# Reading a globin–minibinder interface through substitutions

The target is a globin domain-containing protein from Vibrionales: MKPNELFYESFERCRIDQEFLESFLADFCEHNPRFSERFEKIGLEQQTKMLKASIILIHNSAGLSSVRNSVKKLGKRHKDLGMDISEQELNEWFNSLLNTVKKYDPHYNEQVEQAWAETLDAGLKIMKQECVVPHPVNQ

The starting design is a 70-residue minibinder: GEEEEEEEEEEEARRILSRVRDFLQRLAKSSPGNPPAYWFLYDIYEPMISSSLGAAQVLEQVMEVLEEDN

Co-folded model of the target and the binder:
């Protein structure tokens, strides 16, 4: 019926369990080698926990303004800690998420893909606004 | 009635926020430097302090993921 319902059905089918999260991290690190070193240092278990927490937070941004405010603060913290992510890298993060959804959702199609994009859009836009590295062009 | 439901929701939201605050305190005391999970949860917790039950439940879901034993 609505994209939100398509999203939640897909979300439930994917289960977002350890296997899903490890596949997601592997896909993202394959396409973004600079994050592989971080993966090794922090530990797989902690990284998958943080990743799952991020997915929960970001997709709930669509319906709750206080959740959007929290995403904004989270993005700013990433930048302040020197863990800033470029807009292109965040796009690749989302593409890797979709690749993983495709692997684990037997009902994956263009409508499911669009439902994920629409549901996460508000949170991803905030992250892009808060995580972008300042350009060298001053003023 | 509706008034009782609102009071129950407000009370439940406060209980959730209290549990999150307690967890944050435990994280802060377990290490001289605050771990990444502390800062992640602290940043999302602060804007939600006076939020609805729905937002509190999202915060609880995040806390439970970060708290999991493995």
């Amino acid at each position: 019926m609505k994209p939100n319902e398509l999203f939640y059905e897909s979300f439930e089918r994917c289960r977002i369990d350890q296997e899903f999260l490890e596949s997601f991290l592997a896909d993202f690190c394959e396409h973004n080698p600079r994050f592989s070193e971080r993966f090794e240092k922090i530990g797989l278990e902690q990284q998958t926990k943080m990743l799952k927490a991020s997915i929960i937070l970001i997709h709930n941004s669509a319906g709750l303004s206080s959740v959007r405010n929290s995403v904004k603060k989270l993005g700013k913290r990433h930048k302040d800690l020197g863990m800033d992510i470029s807009e292109q890298e965040l796009n690749e993060w989302f593409n890797s998420l979709l690749n993983t959804v495709k692997k684990y959702d037997p009902h994956y199609n263009e409508q499911v893909e669009q439902a994920w994009a629409e549901t996460l859009d508000a949170g991803l836009k905030i992250m892009k606004q808060e995580c972008v590295v300042p350009h060298p062009v001053n003023q | 009635g509706e008034e009782e439901e609102e009071e129950e929701e407000e009370e439940e939201a406060r209980r959730i926020l209290s549990r999150v605050r307690d967890f944050l305190q435990r994280l802060a005391k377990s290490s001289p430097g605050n771990p990444p999970a502390y800062w992640f949860l602290y940043d999302i917790y602060e804007p939600m302090i006076s939020s609805s039950l729905g937002a509190a439940q999202v915060l609880e879901q995040v806390m439970e993921v970060l708290e999991e034993d493995n």

The site is mostly helical. The target offers nonpolar side chains (Met50, Ala53, Ile56, Leu57, Val67, Leu74), polar ones such as Ser66 and Ser70, and positive charges from Lys49, Lys52, Lys73 and Arg77. The binder faces them mainly with its second and third helices.

Nothing here is measured: all structures and binding outcomes are computational predictions. Each design modifies the best one so far, called the reference, and substitutions are always in the binder.

## Design 1

Problem: The binder's Phe40, in helix 2, rests against target Met50, Ala53 and Leu74. Is p.Phe40Gly likely to harm binding?

Solution: Yes, it is predicted to be very harmful, and no reliable bound arrangement emerges. Glycine removes the ring that covers this nonpolar patch and may also loosen the helix.

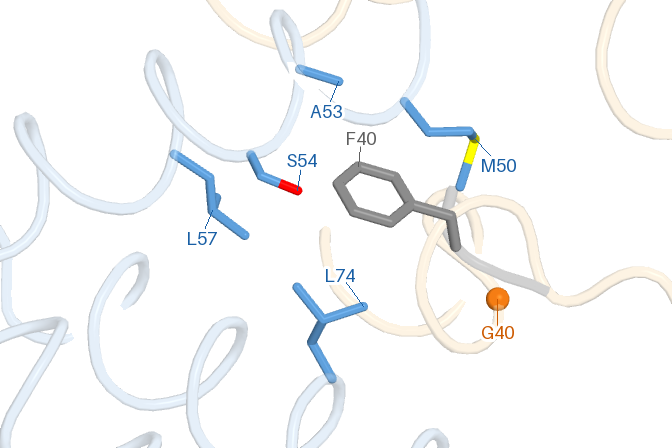
The p.Phe40Gly variant overlaid on the reference pose near target Met50, Ala53 and Leu74, with the old side chain gray, the new one orange and target residues blue. The close-ups each come from a single predicted structure, whose polar contacts are dashed; only those that persist from model to model count as bonds in the text.

## Design 2

Problem: Besides Phe40 on its nonpolar patch, the binder has Tyr42 grazing target Arg77 and loop residue Ser51 grazing target Ser66. Predict the consequence of p.Phe40Arg, p.Tyr42Arg and p.Ser51Met.

Solution: Probably much weaker engagement, with no dependable pose. A charge on the nonpolar patch and another beside Arg77 are both plausible liabilities, but their effects cannot be separated.

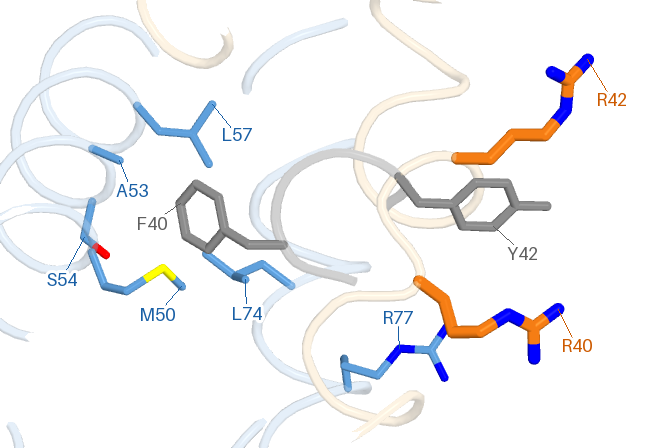
Overlay of p.Phe40Arg and p.Tyr42Arg on the reference pose, near target Met50, Leu74 and Arg77.

## Design 3

Problem: Binder Trp39 lies against target Arg77. In helix 3, Ala55 skims target Leu64 and Ser66, while Leu66 meets target Lys49. Verdict on p.Trp39Arg, p.Ala55Gly and p.Leu66Ala?

Solution: Strongly detrimental in the model, which cannot place the binder confidently. An aromatic ring suits an arginine neighbour, whereas another arginine may repel it. The two smaller side chains could also cost packing or helix stability.

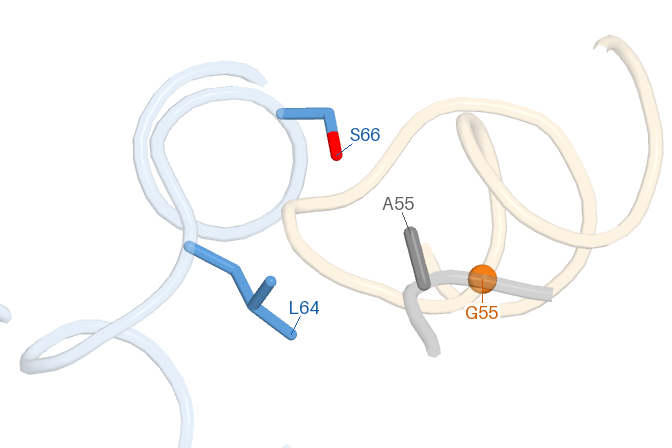
Overlay of p.Ala55Gly on the reference pose, beside target Leu64 and Ser66.

## Design 4

Problem: In helix 2, Ala37 brushes target Gln46 and Met50, Ile44 contacts Leu57 and Ser70 with a backbone hydrogen bond to the latter, and Glu46 forms a salt bridge with Lys73. How would a binder carrying p.Ala37Gly, p.Ile44Ala and p.Glu46Arg fare?

Solution: Likely worse than the reference. Gly37 only grazes Met50, Ala44 touches Leu74 instead of its former partners, and Arg46 has no stable contact. Binder Phe40 trades Met50 and Ala53 for Arg77, which Trp39 loses. Despite gains at binder Met48 and Val62, this rearranged packing may explain the decline.

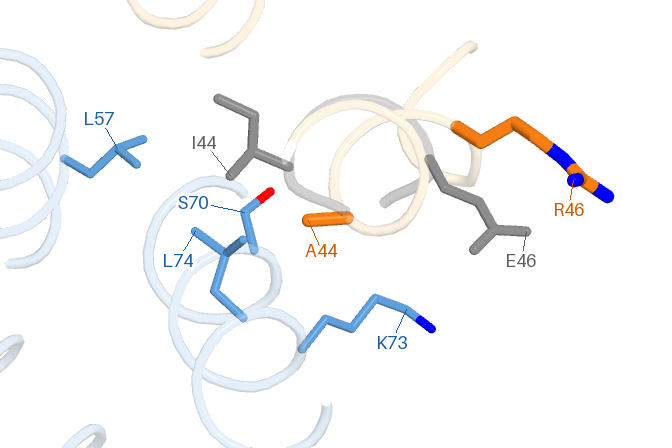
The p.Ile44Ala and p.Glu46Arg substitutions among target Leu57, Ser70, Lys73 and Leu74.

## Design 5

Problem: Binder Ile44 sits on target Leu57 and Ser70. In helix 3, Val58 meets Asn60 and Val67, and Val65 meets Lys49 and Lys52. Are p.Ile44Arg, p.Val58Asn and p.Val65Trp together neutral for binding?

Solution: No, they are predicted to be severely detrimental, leaving no credible pose. Three compact nonpolar side chains become charged, polar or bulky, and any of them might spoil the fit.

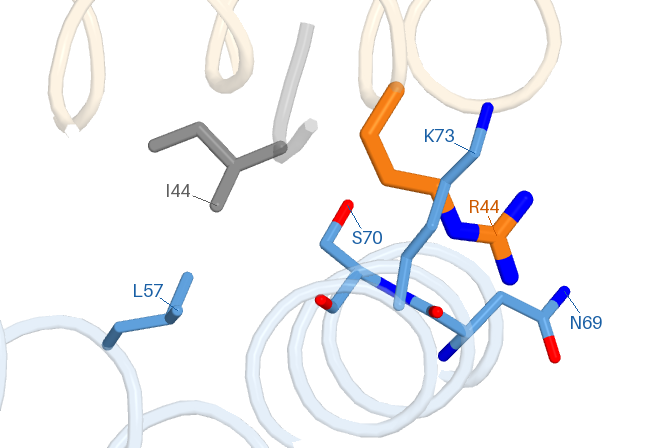
Overlay of p.Ile44Arg on the reference pose, near target Leu57, Ser70 and Lys73.

## Design 6

Problem: Binder Asp43, in helix 2, nestles against target Lys73 and Arg77 and forms a salt bridge with Arg77. Does p.Asp43Leu do anything to binding?

Solution: Yes, it sharply weakens predicted binding, and the pose becomes uncertain. Leucine cannot pair with either positive neighbour, so the acidic group probably matters here.

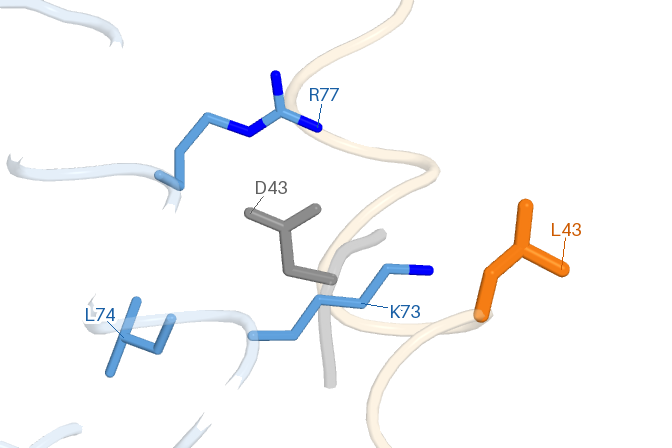
Overlay of p.Asp43Leu on the reference pose, near target Lys73, Leu74 and Arg77.

## Design 7

Problem: Binder Ala37 makes only glancing contact with target Gln46 and Met50. Is p.Ala37Leu likely to harm binding?

Solution: No, it is likely beneficial, and this design becomes the reference. Leu37 still touches both residues only lightly, while binder Val62 gains contact with target Leu57. A larger nonpolar group beside methionine may help seat the binder, though the local contacts hardly explain the gain.

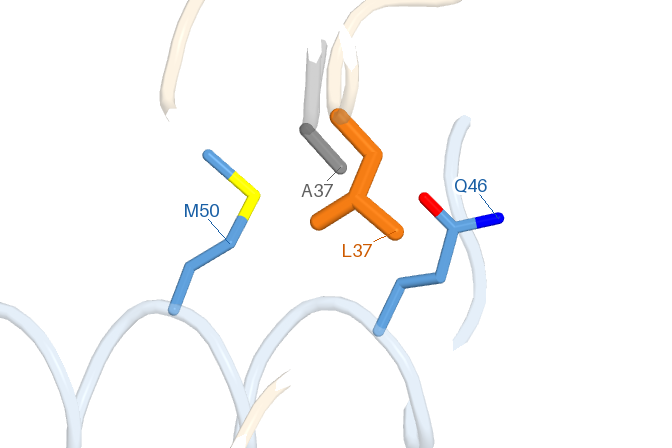
The p.Ala37Leu substitution beside target Gln46 and Met50.

## Design 8

Problem: Binder Asn34 lies in a loop, without lasting target contact. Predict the consequence of p.Asn34Lys.

Solution: Probably no change in engagement, so the reference stays. Lys34 also stays clear of the target, presumably leaving its charge in solvent.

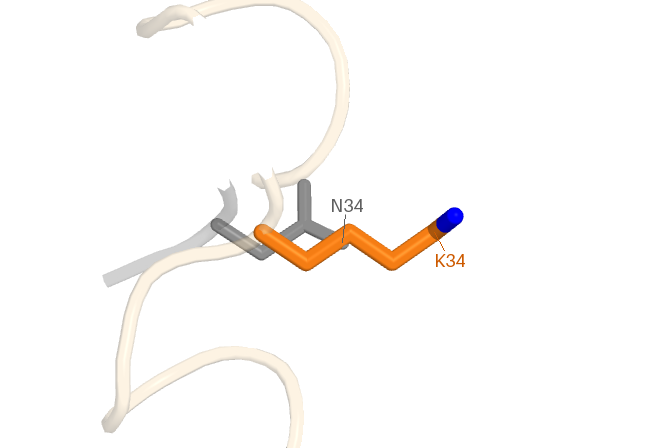
The p.Asn34Lys substitution, with no target residue close enough to draw.

## Design 9

Problem: Binder Leu37 brushes target Gln46 and Met50, Ile44 now contacts Leu57, Ser70 and Leu74, and Gln61 in helix 3 leans on Ile56. Verdict on p.Leu37Asn, p.Ile44His and p.Gln61Tyr?

Solution: Highly detrimental by prediction, with no trustworthy pose. A polar ring between two target leucines is a reasonable suspect, but the other substitutions may contribute.

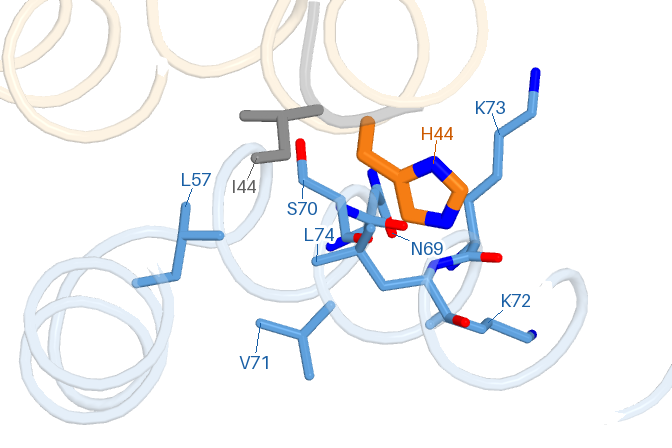
Overlay of p.Ile44His on the reference pose, near target Leu57, Ser70 and Leu74.

## Design 10

Problem: Binder loop residues Gly33 and Ser50 have no steady target partners, and Gly54 in helix 3 just reaches target Leu64. How would a binder carrying p.Gly33Lys, p.Ser50Gly and p.Gly54Arg fare?

Solution: Likely better than the reference, and all three substitutions are carried forward. Arg54 now lies against Leu64, while Lys33 and Gly50 remain off the target. Arginine's long carbon stem can cover a leucine, and it favors a helix more than glycine does. Still, the loop changes could share the credit.

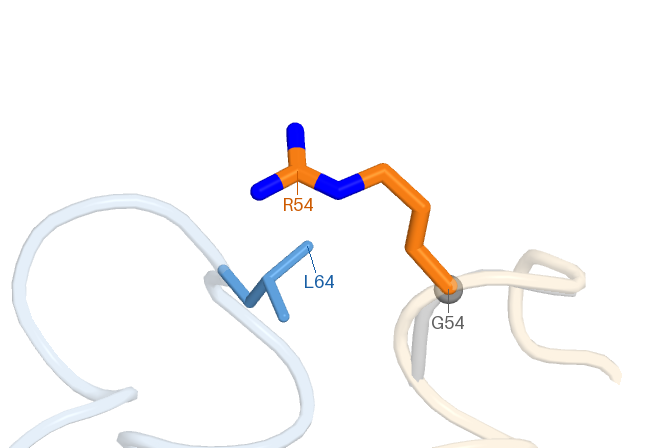
The p.Gly54Arg substitution beside target Leu64.

## Design 11

Problem: Binder Pro36, in helix 2, grazes target Gln46, Ala55 skims Leu64 and Ser66, and Val65 rests on Lys49 and Lys52. Are p.Pro36Trp, p.Ala55Ser and p.Val65Ile together neutral?

Solution: No, they are predicted to be detrimental. Trp36 contacts Gln46, Lys49 and Met50, Ser55 hydrogen-bonds to Ser66, and Ile65 adds Ala53. However, binder Leu37 loses Met50, and Phe40 gives up Met50 and Ala53 as Trp39 takes them over. The new contacts may come at the expense of better ones.

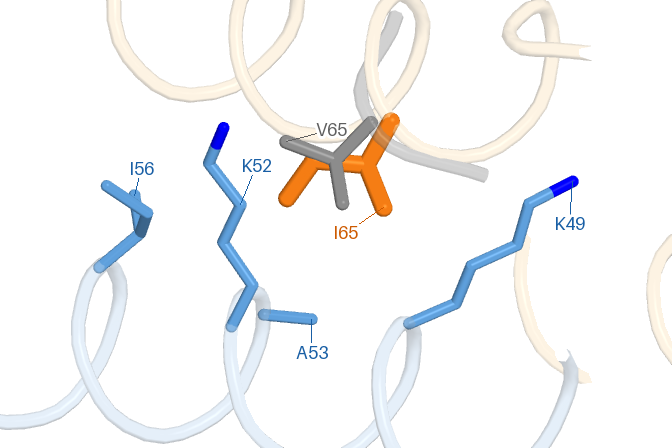
The p.Val65Ile substitution among target Lys49, Lys52, Ala53 and Ile56.

## Design 12

Problem: Binder Ala55 lightly touches target Leu64 and Ser66. Does p.Ala55Ser alone do anything to binding?

Solution: Yes, it weakens predicted binding, even though Ser55 again hydrogen-bonds to Ser66. That bond may not repay the cost of stripping water from the hydroxyl, and serine supports a helix less well than alanine.

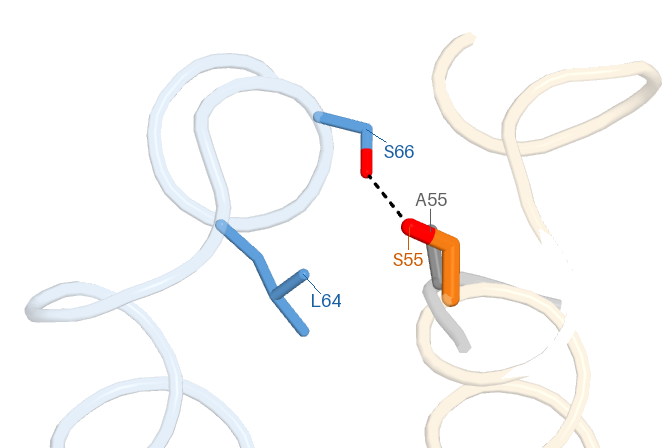
The p.Ala55Ser substitution beside target Leu64 and Ser66.

## Design 13

Problem: Binder Leu66 lies against target Lys49 and now also hydrogen-bonds to it through the backbone. Is p.Leu66Asn likely to harm binding?

Solution: Yes, a large loss is predicted, and no convincing pose remains. Asparagine offers the same backbone atoms, so leucine's shape and nonpolar surface against the lysine stem probably matter.

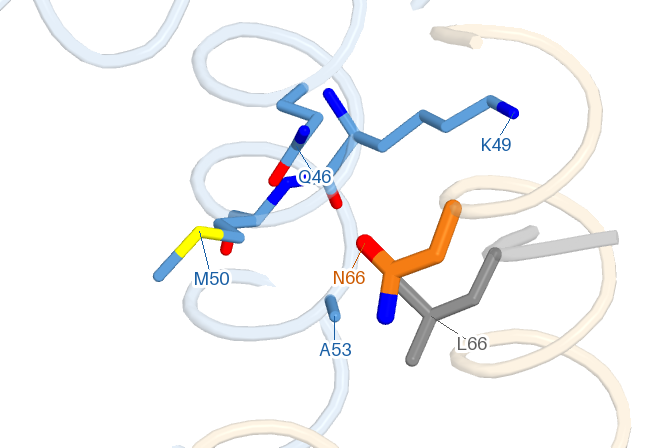
Overlay of p.Leu66Asn on the reference pose, near target Lys49, Met50 and Ala53.

## Design 14

Problem: Binder Phe40 covers target Met50, Ala53 and Leu74, Met48 in helix 2 contacts Ser66 and Val67, and loop residue Glu68 makes a backbone hydrogen bond to Lys49. Predict the consequence of p.Phe40Tyr, p.Met48Lys and p.Glu68Asp.

Solution: Probably far weaker engagement, without a reliable pose. Two nonpolar contacts gain polar groups, either of which could be costly, and the effect of the shorter acid is unknown.

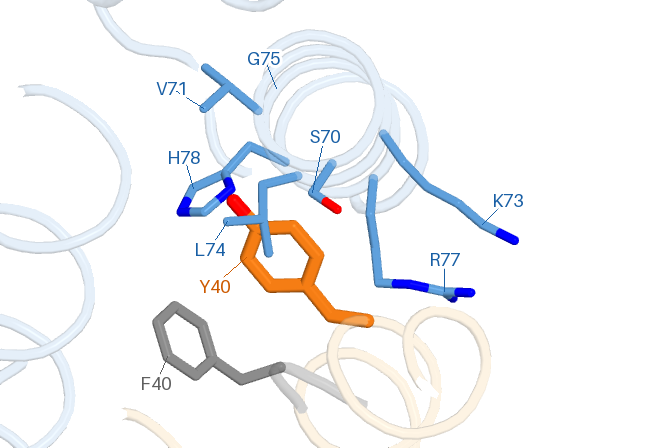
Overlay of p.Phe40Tyr on the reference pose, near target Lys73, Leu74 and Arg77.

## Design 15

Problem: Binder Phe40 occupies that same patch of target Met50, Ala53 and Leu74. Verdict on p.Phe40Tyr alone?

Solution: Strongly detrimental in the model. Tyr40 keeps Met50 but exchanges Ala53 and Leu74 for Arg77 and Leu81. The patch apparently accommodates the added hydroxyl poorly, and this substitution could suffice to explain design 14.

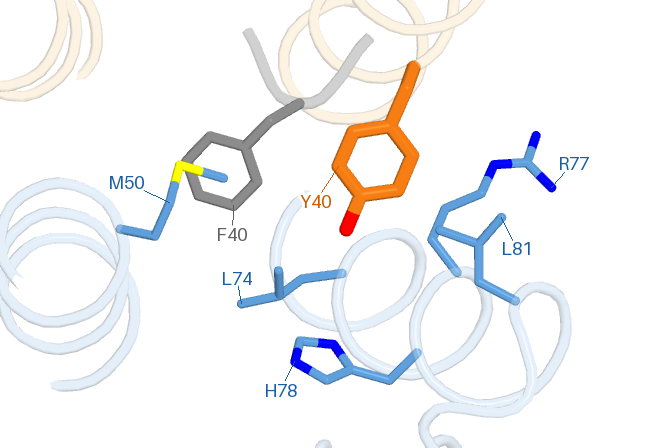
The p.Phe40Tyr substitution, with the old binder overlaid on the new pose, near target Met50, Leu74, Arg77 and Leu81.

## Design 16

Problem: Binder Met48 contacts target Ser66 and Val67, Leu66 engages Lys49 through side chain and backbone, and Glu67 in helix 3 grazes Lys49. How would a binder carrying p.Met48Asp, p.Leu66Ile and p.Glu67Gln fare?

Solution: Likely far worse than the reference. Asp48 has no stable partner, Ile66 keeps only the backbone bond, and Gln67 still grazes Lys49. The binder shifts, with Leu37 leaving target Met50 and Asp43 coming away from Lys73 and Leu74. Lost packing at 48, 66 or both may be responsible.

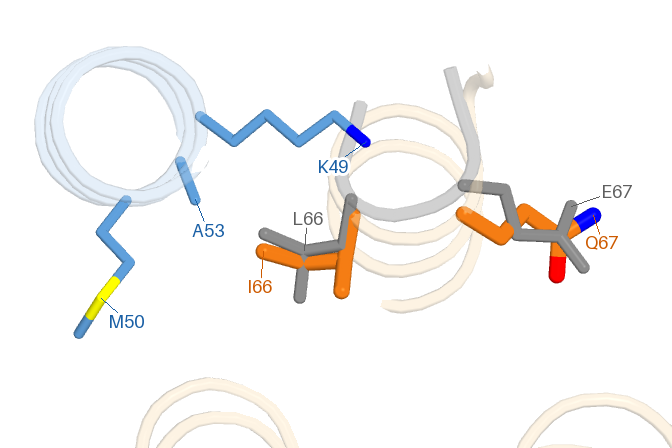
The p.Leu66Ile and p.Glu67Gln substitutions near target Lys49, Met50 and Ala53.

## Design 17

Problem: Binder Tyr42, in helix 2, now just brushes target Lys73. Is p.Tyr42Met a neutral change?

Solution: Yes, it is predicted to be neutral, and the reference stays. Met42 makes no lasting contact, suggesting that the ring adds little here.

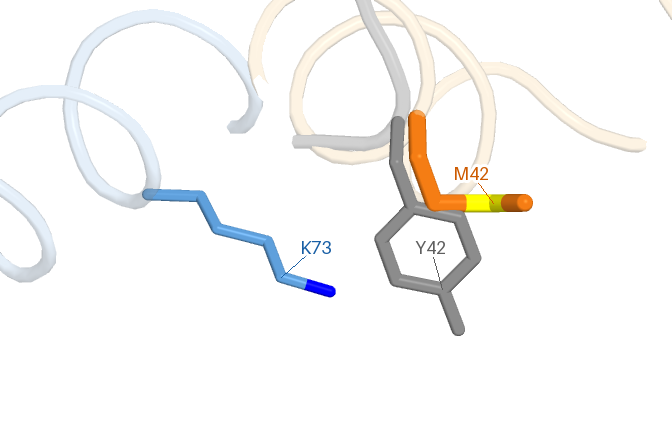
The p.Tyr42Met substitution near target Lys73.

## Design 18

Problem: Binder Glu46 forms a salt bridge with target Lys73. Does p.Glu46Arg do anything to binding?

Solution: Not really: predicted binding is about the same, and the reference stays. Arg46 has no steady contact, so the lost bridge may be an exposed one that contributes little. This points toward the other substitutions in design 4, although the reference has since changed.

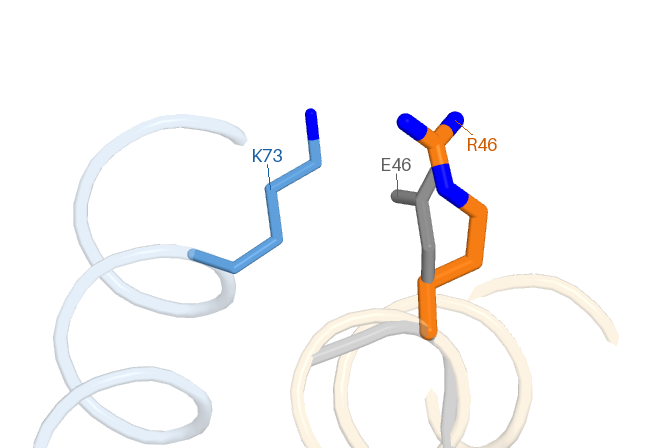
The p.Glu46Arg substitution near target Lys73.

## What this target wants

The best binder is design 10, carrying p.Gly33Lys, p.Ala37Leu, p.Ser50Gly and p.Gly54Arg: GEEEEEEEEEEEARRILSRVRDFLQRLAKSSPKNPPLYWFLYDIYEPMIGSSLRAAQVLEQVMEVLEEDN

It is predicted to bind far better than the starting design, with a confidently modelled interface.

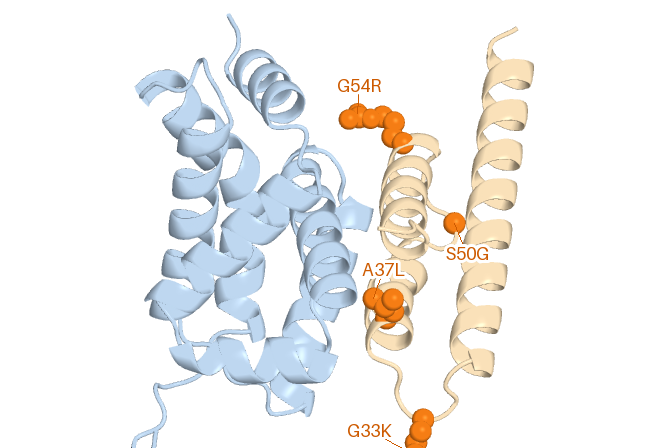
The final complex, with the target pale blue, the binder pale orange and side chains that differ from the start as orange spheres.

The predictions favor three binder residues most clearly: Phe40 on target Met50, Ala53 and Leu74, acidic Asp43 paired with target Arg77, and Leu66 along target Lys49. They also prefer leucine to alanine at binder position 37, which ends up against target Gln46 and Met50, and alanine to serine at 55.

Evidence from combined substitutions is less direct. It favors keeping aromatic Trp39 against target Arg77 and nonpolar side chains at binder positions 44, 48, 58 and 65, and adding Arg54 beside target Leu64. Binder positions 34, 42 and 46 tolerate the replacements tried.

The predictions argue against removing the ring at 40 or giving it a hydroxyl, replacing the acid at 43 with leucine, and putting polar groups into the nonpolar contacts. They also caution against trading established packing for new contacts, since an extra hydrogen bond or a larger side chain need not improve modelled binding.